Reading substitutions in an antibody Fv designed against KhpA

The target is the RNA-binding protein KhpA: MAEADKEFVDNVVKAIVDHPDDVKTKRSVDEMGVLIELTVHAEDMGKIIGKEGRTAKSIRTLLRVLGAKNNARVNLKIVEPEGGREVKVEEKAEKEEKDTKNLEEGQATEVV

The starting Fv, numbered sequentially along each chain, is: VH: QITLKESGPTLVKPTQTLTLTCTFSGFSPSLDFPSDSWIRQPPGKALEWLASIEYDNDKTYNPSLKSRLTVTKDTSKNQVVLTMTNMDPVDTATYYCARGYGEILLYWGQGTLVTVSS VL: DIQMTQSPSSLSTSVGDRVTITCRASQDVLIFVAWYQQKPGKAPKLLIYDAKILFSGVASRFSGSGSGTDFTFTISSLQPEDVATYFCQQDSLAPFTFGQGTKLEIK

The predicted pose of the binder on its target:
């Protein structure tokens, strides 16, 4: 059962990103508890953060419950790519008109 | 060492909207994903958590006040802003901002007393 | 909402005495309880988090214990500078509620 928290993050993140082979997690323990540092491909940052941060929040919520079973607070840090946020707008390598664009378009945030 | 300072009006009339700003300055220990919170304390009463905003802009509100609260942040100014609508005399309290790690409130501002009165 | 009920509401005792304050949650909050010290006219100061972990710079005479619904805060030997109001808070489930406080005084 070693590092069930790290394995949880690995498994969930790899299941939702487009570049699972670039997913890396690093586990450490400090005065504030267990820290999981997550690195993903720059193009996957939006998927990990999610609309209004909801994906990251969900992962963190589950980690708190998982950690509490072992009397520990487990924290998640999403490592920003060098140069900042989701800047790497995929250059138009090829126009393969696929309308998959924003899977967040269902983010009908319309509060109307 | 980090310093937090609340600013805004100290006197507000009933039905008006309160806007408070928390300004962060100084050096803090490395916080991998800080969260910022607003807490209030009516004179002589318990603390009441109002809202929190995470570094990734995830927001959580006290359900009893959610329709009246908005929290936003401006990282370029090192500020977090609380807006509370339709103020009432029962909302008279000292309002604190705090910076935390996860849900733990590590560093607090000095607080600002807001009085709601005609 | 999770209610946090502190006991006692006030306490008067002597320097050097052991002080015990309890906090009961209305439902299971696991380990997620913090304790704060608040002196008159000042902001709260974090002492203990996750039920038993001392925050950096906090004196070793302060301690905490408990899990689930019952939590205890202890000052092993009361000092004059410990006169304050003490609050527990659960941070397991929003809204993150506080206890009503325990006012600690020295006779």
């Amino acid at each position: 059962m070693a590092e069930a928290d790290k394995e949880f993050v690995d498994n969930v993140v790899k299941a939702i990103v487009d570049h699972p082979d670039d997913v890396k997690t690093k586990r450490s323990v400090d005065e504030m508890g267990v820290l999981i540092e997550l690195t993903v491909h720059a193009e996957d940052m939006g998927k990990i953060i999610g609309k209004e941060g909801r994906t990251a929040k969900s992962i963190r919520t589950l980690l708190r419950v998982l950690g509490a079973k072992n009397n520990a607070r487990v924290n998640l840090k999403i490592v920003e790519p060098e140069g900042g946020r989701e800047v790497k707008v995929e250059e138009k390598a090829e126009k393969e008109e696929k309308d998959t664009k924003n899977l967040e378009e269902g983010q009908a945030t319309e509060v109307v | 060492q980090i310093t937090l300072k609340e600013s805004g009006p100290t006197l507000v009339k009933p039905t008006q909207t309160l806007t408070l700003t928390c300004t962060f300055s100084g050096f803090s220990p490395s916080l991998d994903f800080p969260s910022d919170s607003w807490i209030r304390q009516p004179p002589g009463k318990a603390l009441e958590w109002l809202a929190s905003i995470e570094y990734d802009n995830d927001k959580t509100y006290n359900p009893s006040l959610k329709s009246r609260l908005t929290v936003t942040k401006d990282t370029s100014k090192n500020q977090v802003v609380l807006t509370m609508t339709n103020m009432d005399p029962v909302d008279t309290a000292t309002y604190y901002c705090a910076r935390g790690y996860g849900e733990i409130l590590l560093y607090w501002g000095q607080g600002t007393l807001v009085t709601v009165s005609s | 909402d999770i209610q946090m009920t502190q006991s006692p509401s006030s306490l008067s005792t002597s320097v050097g005495d052991r002080v015990t304050i309890t906090c009961r949650a209305s439902q299971d909050v696991l380990i997620f309880v913090a304790w704060y010290q608040q002196k008159p006219g000042k902001a709260p100061k974090l002492l203990i988090y996750d039920a038993k972990i001392l925050f950096s710079g906090v004196a070793s005479r302060f301690s905490g214990s408990g899990s689930g619904t019952d939590f205890t805060f202890t000052i092993s030997s009361l000092q004059p500078e410990d006169v304050a109001t003490y609050f527990c808070q659960q941070d397991s489930l929003a809204p993150f509620t506080f206890g009503q406080g325990t006012k600690l005084e020295i006779k």

Every structure and every verdict on binding here is computed rather than measured.

1. Problem: Is the light-chain Y49F/D50W variant predicted to be a stronger or weaker binder than the starting design? Solution: Weaker. In the starting design, light-chain Y49 hydrogen-bonds to the backbone of target E31 and rests against target M32, while light-chain D50 forms a salt bridge with target R73. The variant cannot be placed reliably on the target, so its contacts are unknown. Losing the hydroxyl, losing the charge or adding bulk could each be responsible. Neither substitution is kept.

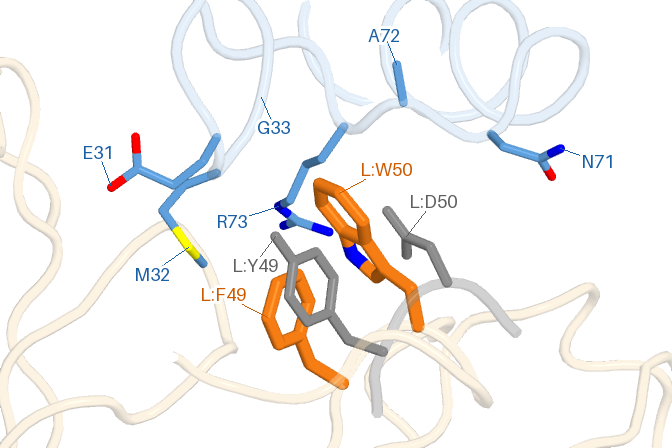
Light-chain Y49F/D50W near target E31, M32 and R73, with old side chains in gray, new ones in orange and target residues in blue. In every panel, a dashed line is a polar contact in that particular model; only those that persist from model to model count as bonds in the text.

2. Problem: Would the binder be expected to bind better or worse after light-chain S92F? Solution: Better. The serine only grazes target R64, whereas the phenylalanine lies against target V65 and hydrogen-bonds to R64 through its backbone. Covering the nonpolar valine probably helps. The pose also shifts, bringing heavy-chain E103 against target R64 and heavy-chain D32 near the like charge of target D30. This becomes the best design so far.

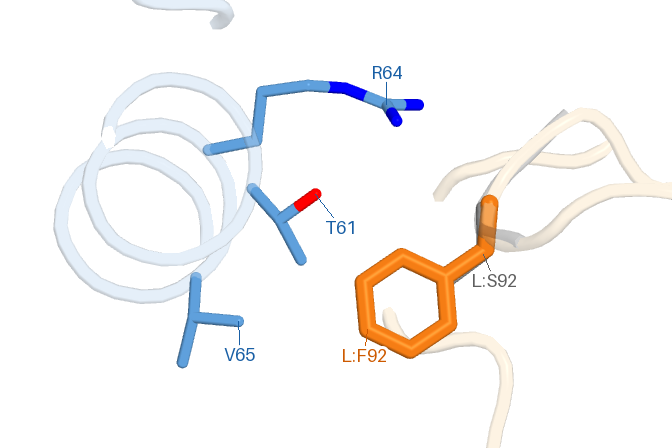
Light-chain S92F beside target T61, R64 and V65, with the old binder laid onto the new pose.

3. Problem: Would you expect heavy-chain T60D to help this binder engage the target? Solution: No, predicted engagement seems unaffected. The threonine hardly reaches target K57, and the aspartate forms a salt bridge with it in an adjusted pose. The attraction may only repay the cost of drawing the charges out of water. The threonine stays.

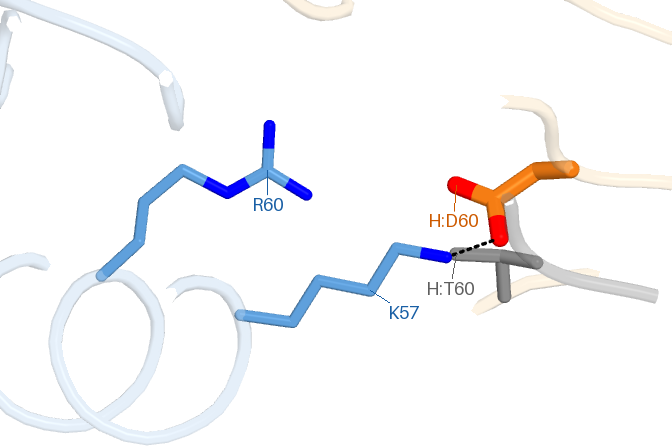
Heavy-chain T60D with target K57 and R60.

4. Problem: Which label fits the predicted effect of light-chain F32Q: beneficial, detrimental or neutral? Solution: Detrimental, and strongly so. The phenylalanine nestles against target R64, A68 and R73, and with glutamine no dependable pose emerges. A flat ring suits an alanine flanked by long arginine side chains, and a flexible polar amide probably cannot replace that surface. The substitution is dropped.

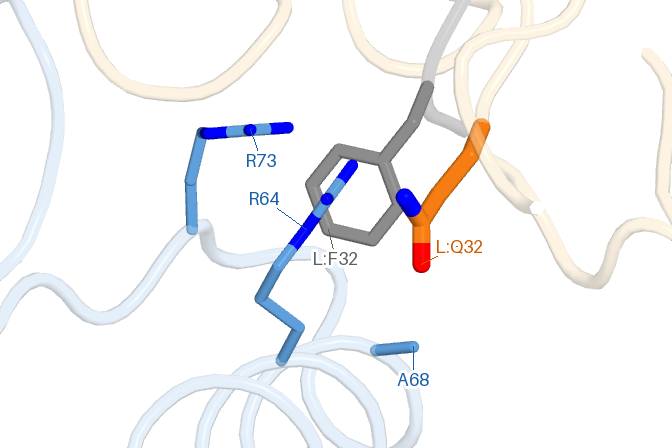
Light-chain F32Q among target R64, A68 and R73.

5. Problem: Would heavy-chain Y55S hurt the binder's modelled grip on the target? Solution: No, it would improve it. The tyrosine leans on target K77, which the serine only brushes, but the binder resettles and heavy-chain F33 gains contact with target L76. Removing a bulky ring may let a neighbouring loop fit better. The substitution is carried forward.

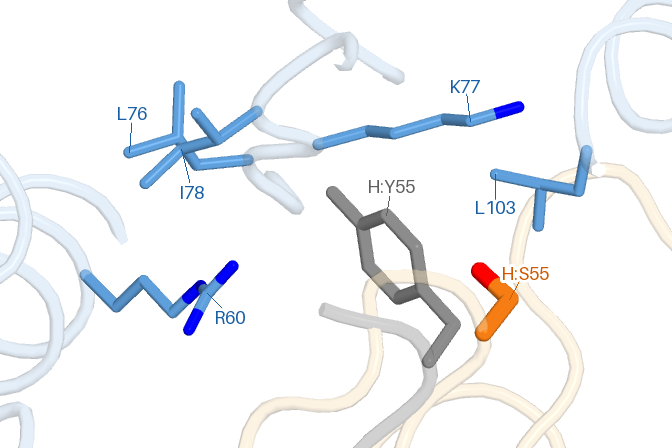
Heavy-chain Y55S near target R60, L76, K77 and I78.

6. Problem: Is predicted binding preserved in the heavy-chain D58I variant? Solution: Preserved and improved. The aspartate forms salt bridges with target K57 and R60, while the isoleucine simply lies against K57. As the pose moves, heavy-chain E54 loses its bridge to target R60, heavy-chain Y101 leaves target N75, and heavy-chain K66 approaches the like-charged target R54. Nonpolar contact with the lysine's hydrocarbon stem may help, but the contacts do not readily explain the gain. This is now the best design so far.

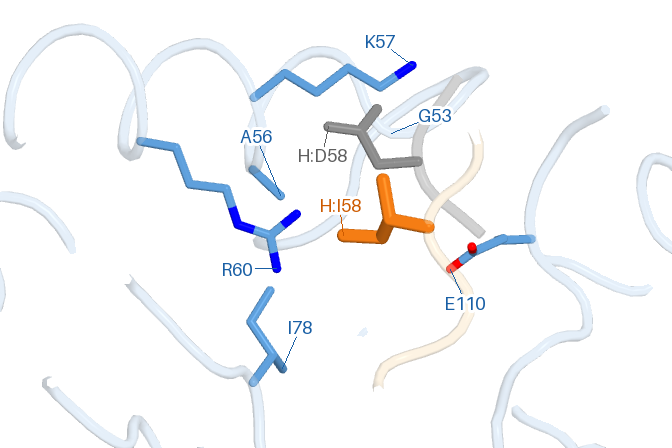
Heavy-chain D58I near target A56, K57 and R60.

7. Problem: Is the variant with heavy-chain D32S and light-chain I53K predicted to bind more strongly or more weakly than the best design so far? Solution: More strongly. Heavy-chain D32 touches target L35 but sits near the negative target D30, and the serine replaces that likely repulsion with a hydrogen bond. Light-chain I53 has no lasting contact, whereas the lysine hydrogen-bonds to the backbone of target N71. In the shifted pose, heavy-chain Y101 also meets target R73 and N75, hydrogen-bonding to the latter. Either substitution could supply the gain, and both are kept.

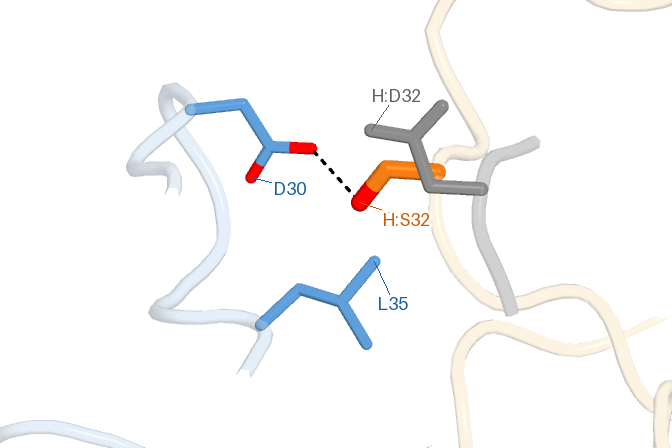
Heavy-chain D32S with target D30 and L35.

8. Problem: Would this updated binder be expected to bind better or worse after heavy-chain T60D? Solution: Neither, it should be similar. The aspartate again turns a glancing contact with target K57 into a salt bridge, now with packing too. In both backgrounds, then, this charge pair brings no clear predicted benefit, and the threonine remains.

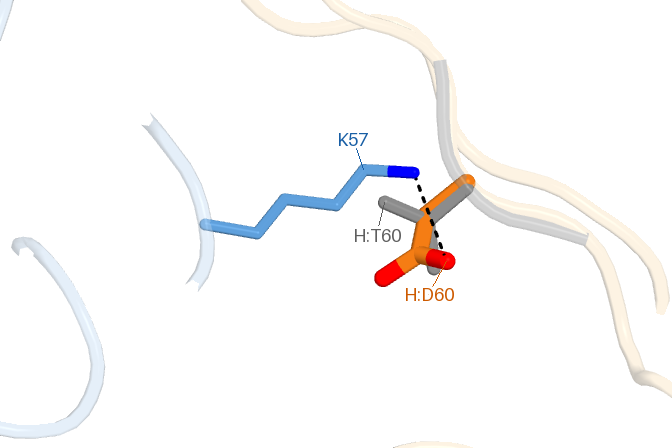
Heavy-chain T60D beside target K57, with the old binder laid onto the new pose.

9. Problem: Would you expect heavy-chain I104D to help this binder engage the target? Solution: No, it is predicted to hinder engagement severely. The isoleucine presses against target R73, and the aspartate forms a salt bridge there instead. Light-chain D91 gains a bridge to target R64, but packing is lost between heavy-chain Y101 and target N75, and between light-chain F92 and target R64. Target R73 already has acidic partners, so it probably benefits more from nonpolar cover than from another carboxylate. The isoleucine stays.

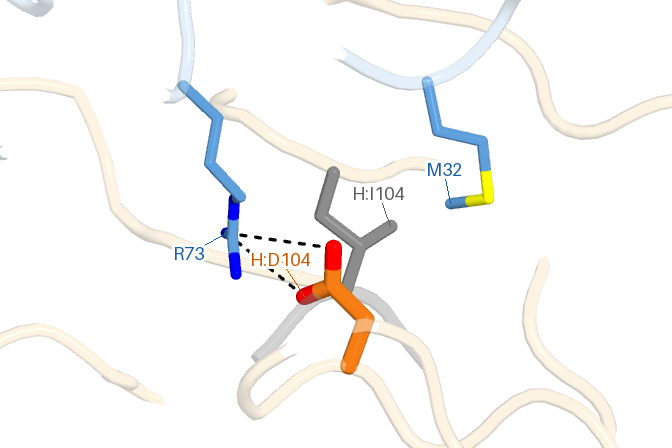
Heavy-chain I104D with target M32 and R73.

10. Problem: Is heavy-chain S55G/L106D predicted to be beneficial, detrimental or neutral? Solution: Detrimental. Heavy-chain S55 skims target K77 and heavy-chain L106 rests on target M32, but neither replacement holds a contact. The pose changes, and although heavy-chain I104 reaches M32, heavy-chain F33 leaves target N75 and heavy-chain E103 loses its salt bridges to target R64 and R73. A charge beside methionine is a plausible cause, as is a loop loosened by glycine. Both substitutions are discarded.

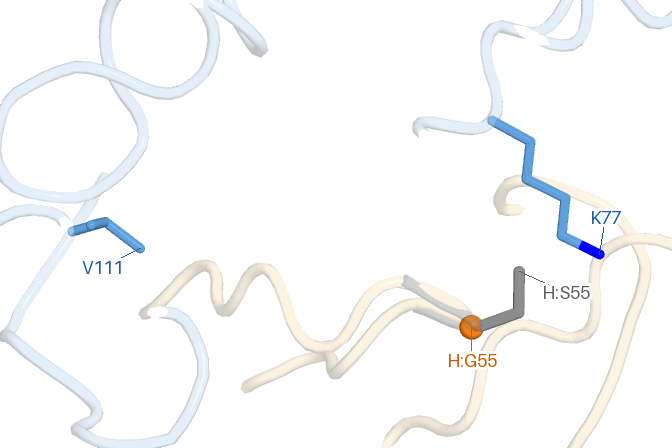
Heavy-chain S55G with target K77 and V111.

11. Problem: Would heavy-chain L106I hurt the binder's modelled grip on the target? Solution: No, binding should hold steady. Isoleucine contacts target M32 as leucine does, and a shift brings heavy-chain I104 and light-chain F55 against that methionine too. Either branched nonpolar side chain seems adequate, and the leucine is retained.

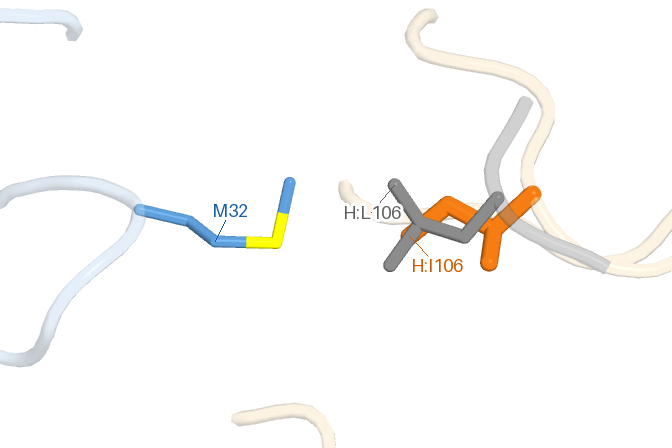
Heavy-chain L106I beside target M32.

12. Problem: Is predicted binding preserved in the variant with heavy-chain N57G and light-chain F32Y? Solution: Yes, essentially preserved. The glycine gives up the asparagine's contact with target E110. The tyrosine keeps the ring's packing against target R64, A68 and R73 and adds hydrogen bonds to the backbone of R64 and A68. The substitutions might each be neutral or might cancel, and neither is adopted.

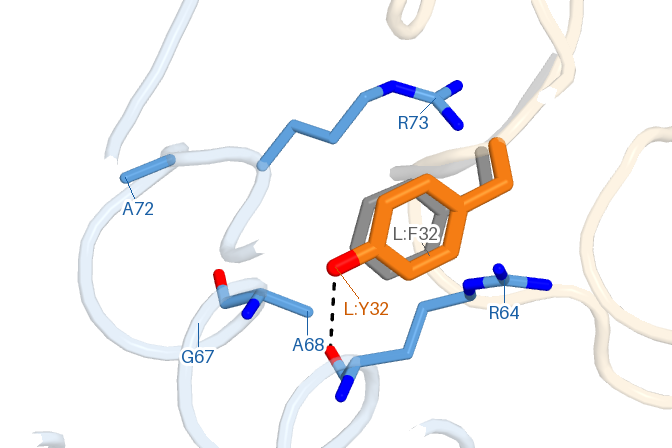
Light-chain F32Y among target R64, A68 and R73.

13. Problem: Is the heavy-chain S55N variant predicted to be a stronger or weaker binder than the best design so far? Solution: Neither, about on par with it. Like serine, asparagine scarcely meets target K77. The shifted pose trades contacts elsewhere: heavy-chain Y101, for example, gains a hydrogen bond to target D30 but leaves target R73, and heavy-chain D56 loses its bond to the backbone of target I78. The gains and losses appear to balance, and the serine stays.

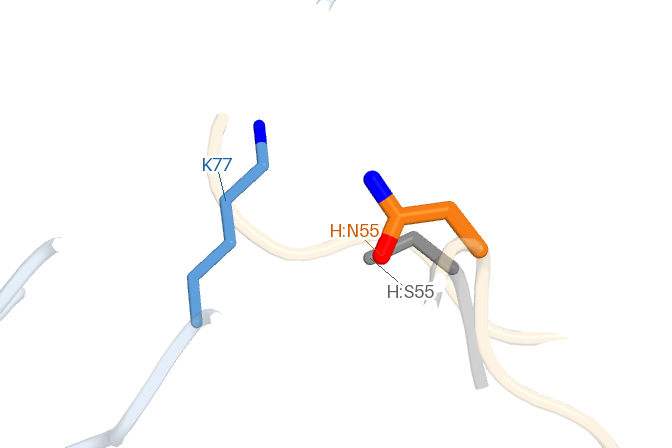
Heavy-chain S55N beside target K77, with the old binder laid onto the new pose.

14. Problem: Would the binder be expected to bind better or worse after heavy-chain F33Y/D56E? Solution: Neither, it should be similar. The tyrosine retains the phenylalanine's contacts with target L35, N75, L76 and K77, adding hydrogen bonds to target R60 and the L76 backbone. The glutamate lies against target I78 and E80, giving up the aspartate's salt bridge to R60 and its bond to the I78 backbone. Heavy-chain S32 also moves its hydrogen bonding from target D30 to E31. These exchanges may offset one another, and the pair is not kept.

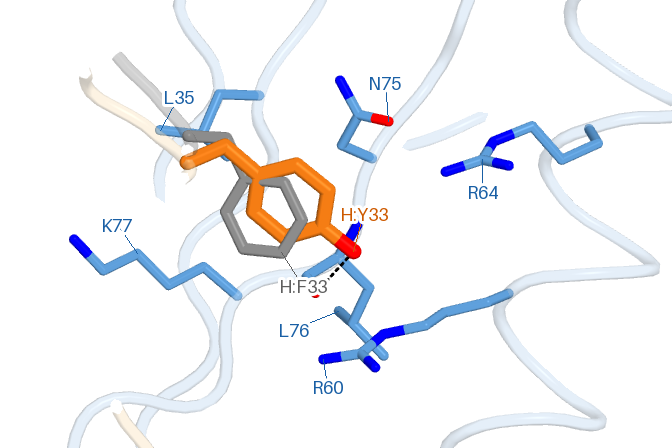
Heavy-chain F33Y near target L35, R60, N75, L76 and K77.

15. Problem: Would you expect light-chain F32Y alone to help this binder engage the target? Solution: No, predicted engagement seems unaffected. The ring keeps its contacts, and the tyrosine again hydrogen-bonds to the backbone of target R64 and A68. Set beside the glutamine result, this suggests that the ring matters and the hydroxyl is optional. It also implies that heavy-chain N57G costs little in variant 12. The phenylalanine remains.

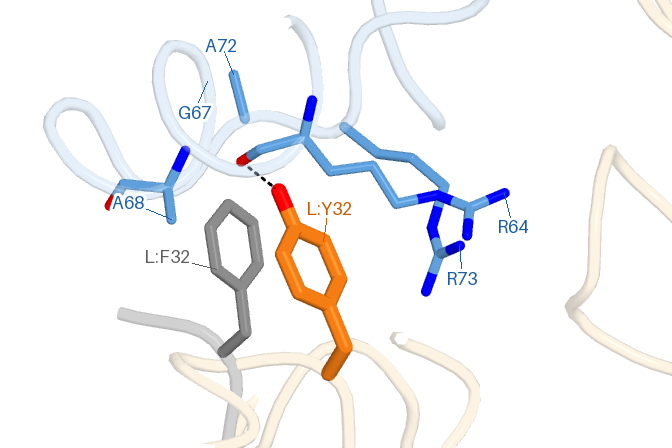
Light-chain F32Y with target R64, G67, A68, A72 and R73.

16. Problem: Is heavy-chain T60I together with light-chain L30N predicted to be beneficial, detrimental or neutral? Solution: Detrimental. The isoleucine, like the threonine, makes only marginal contact with target K57. Light-chain L30 covers target V65 and A68, but the asparagine reaches only A68, and light-chain I31 loses that alanine as the pose moves. Uncovering this nonpolar patch is the likelier cause, though neither substitution is tested alone. Neither is kept.

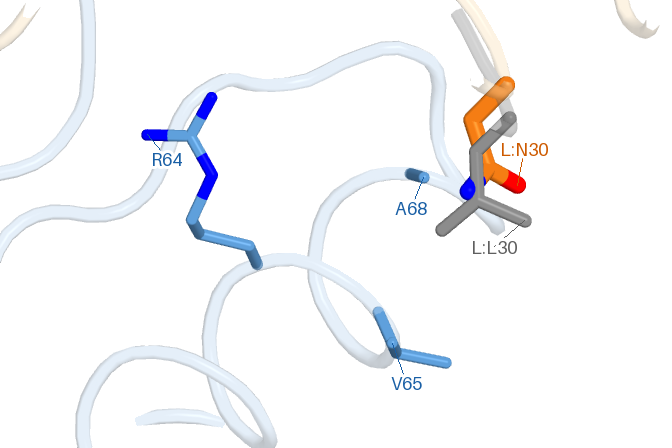
Light-chain L30N near target R64, V65 and A68.

The best design overall is variant 7, which carries heavy-chain D32S/Y55S/D58I and light-chain I53K/S92F. Its interface is modelled with confidence, and it is predicted to bind far better than the starting design.

Its sequence is: VH: QITLKESGPTLVKPTQTLTLTCTFSGFSPSLSFPSDSWIRQPPGKALEWLASIESDNIKTYNPSLKSRLTVTKDTSKNQVVLTMTNMDPVDTATYYCARGYGEILLYWGQGTLVTVSS VL: DIQMTQSPSSLSTSVGDRVTITCRASQDVLIFVAWYQQKPGKAPKLLIYDAKKLFSGVASRFSGSGSGTDFTFTISSLQPEDVATYFCQQDFLAPFTFGQGTKLEIK

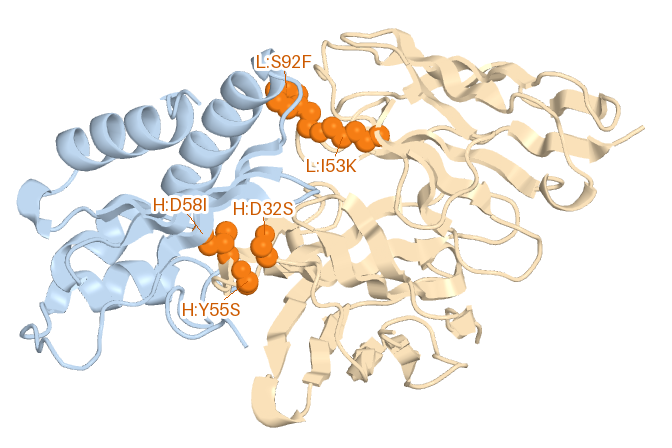
The whole final complex, with the target in pale blue, the binder in pale orange and the side chains that differ from the start as orange spheres.

Against this target, the predictions favor nonpolar cover for the helix bearing T61, R64, V65 and A68. The binder supplies it with phenylalanine or tyrosine at light-chain 32, phenylalanine at light-chain 92 and probably leucine at light-chain 30. On the target's strands and the adjoining loop, they favor an aromatic ring at heavy-chain 33 over target L35, N75, L76 and K77, a nonpolar side chain at heavy-chain 104 against target R73, and leucine or isoleucine at heavy-chain 106 against target M32.

Polar contacts surround this packing in the model, although their individual worth is not isolated. Light-chain D50 and D91 and heavy-chain E103 pair with target R73, and heavy-chain E54 and D56 pair with target R60. The predictions favor serine at heavy-chain 32 together with lysine at light-chain 53, serine or asparagine over tyrosine at heavy-chain 55, and isoleucine over aspartate at heavy-chain 58.

What they disfavor most is replacing the packing side chains at light-chain 32 or heavy-chain 104 with polar or charged ones, and an acid near target D30 is probably best avoided too. Although the site is rich in arginine and lysine, the added salt bridges bring no predicted gain, so the predictions favor preserving nonpolar contact over adding negative charge.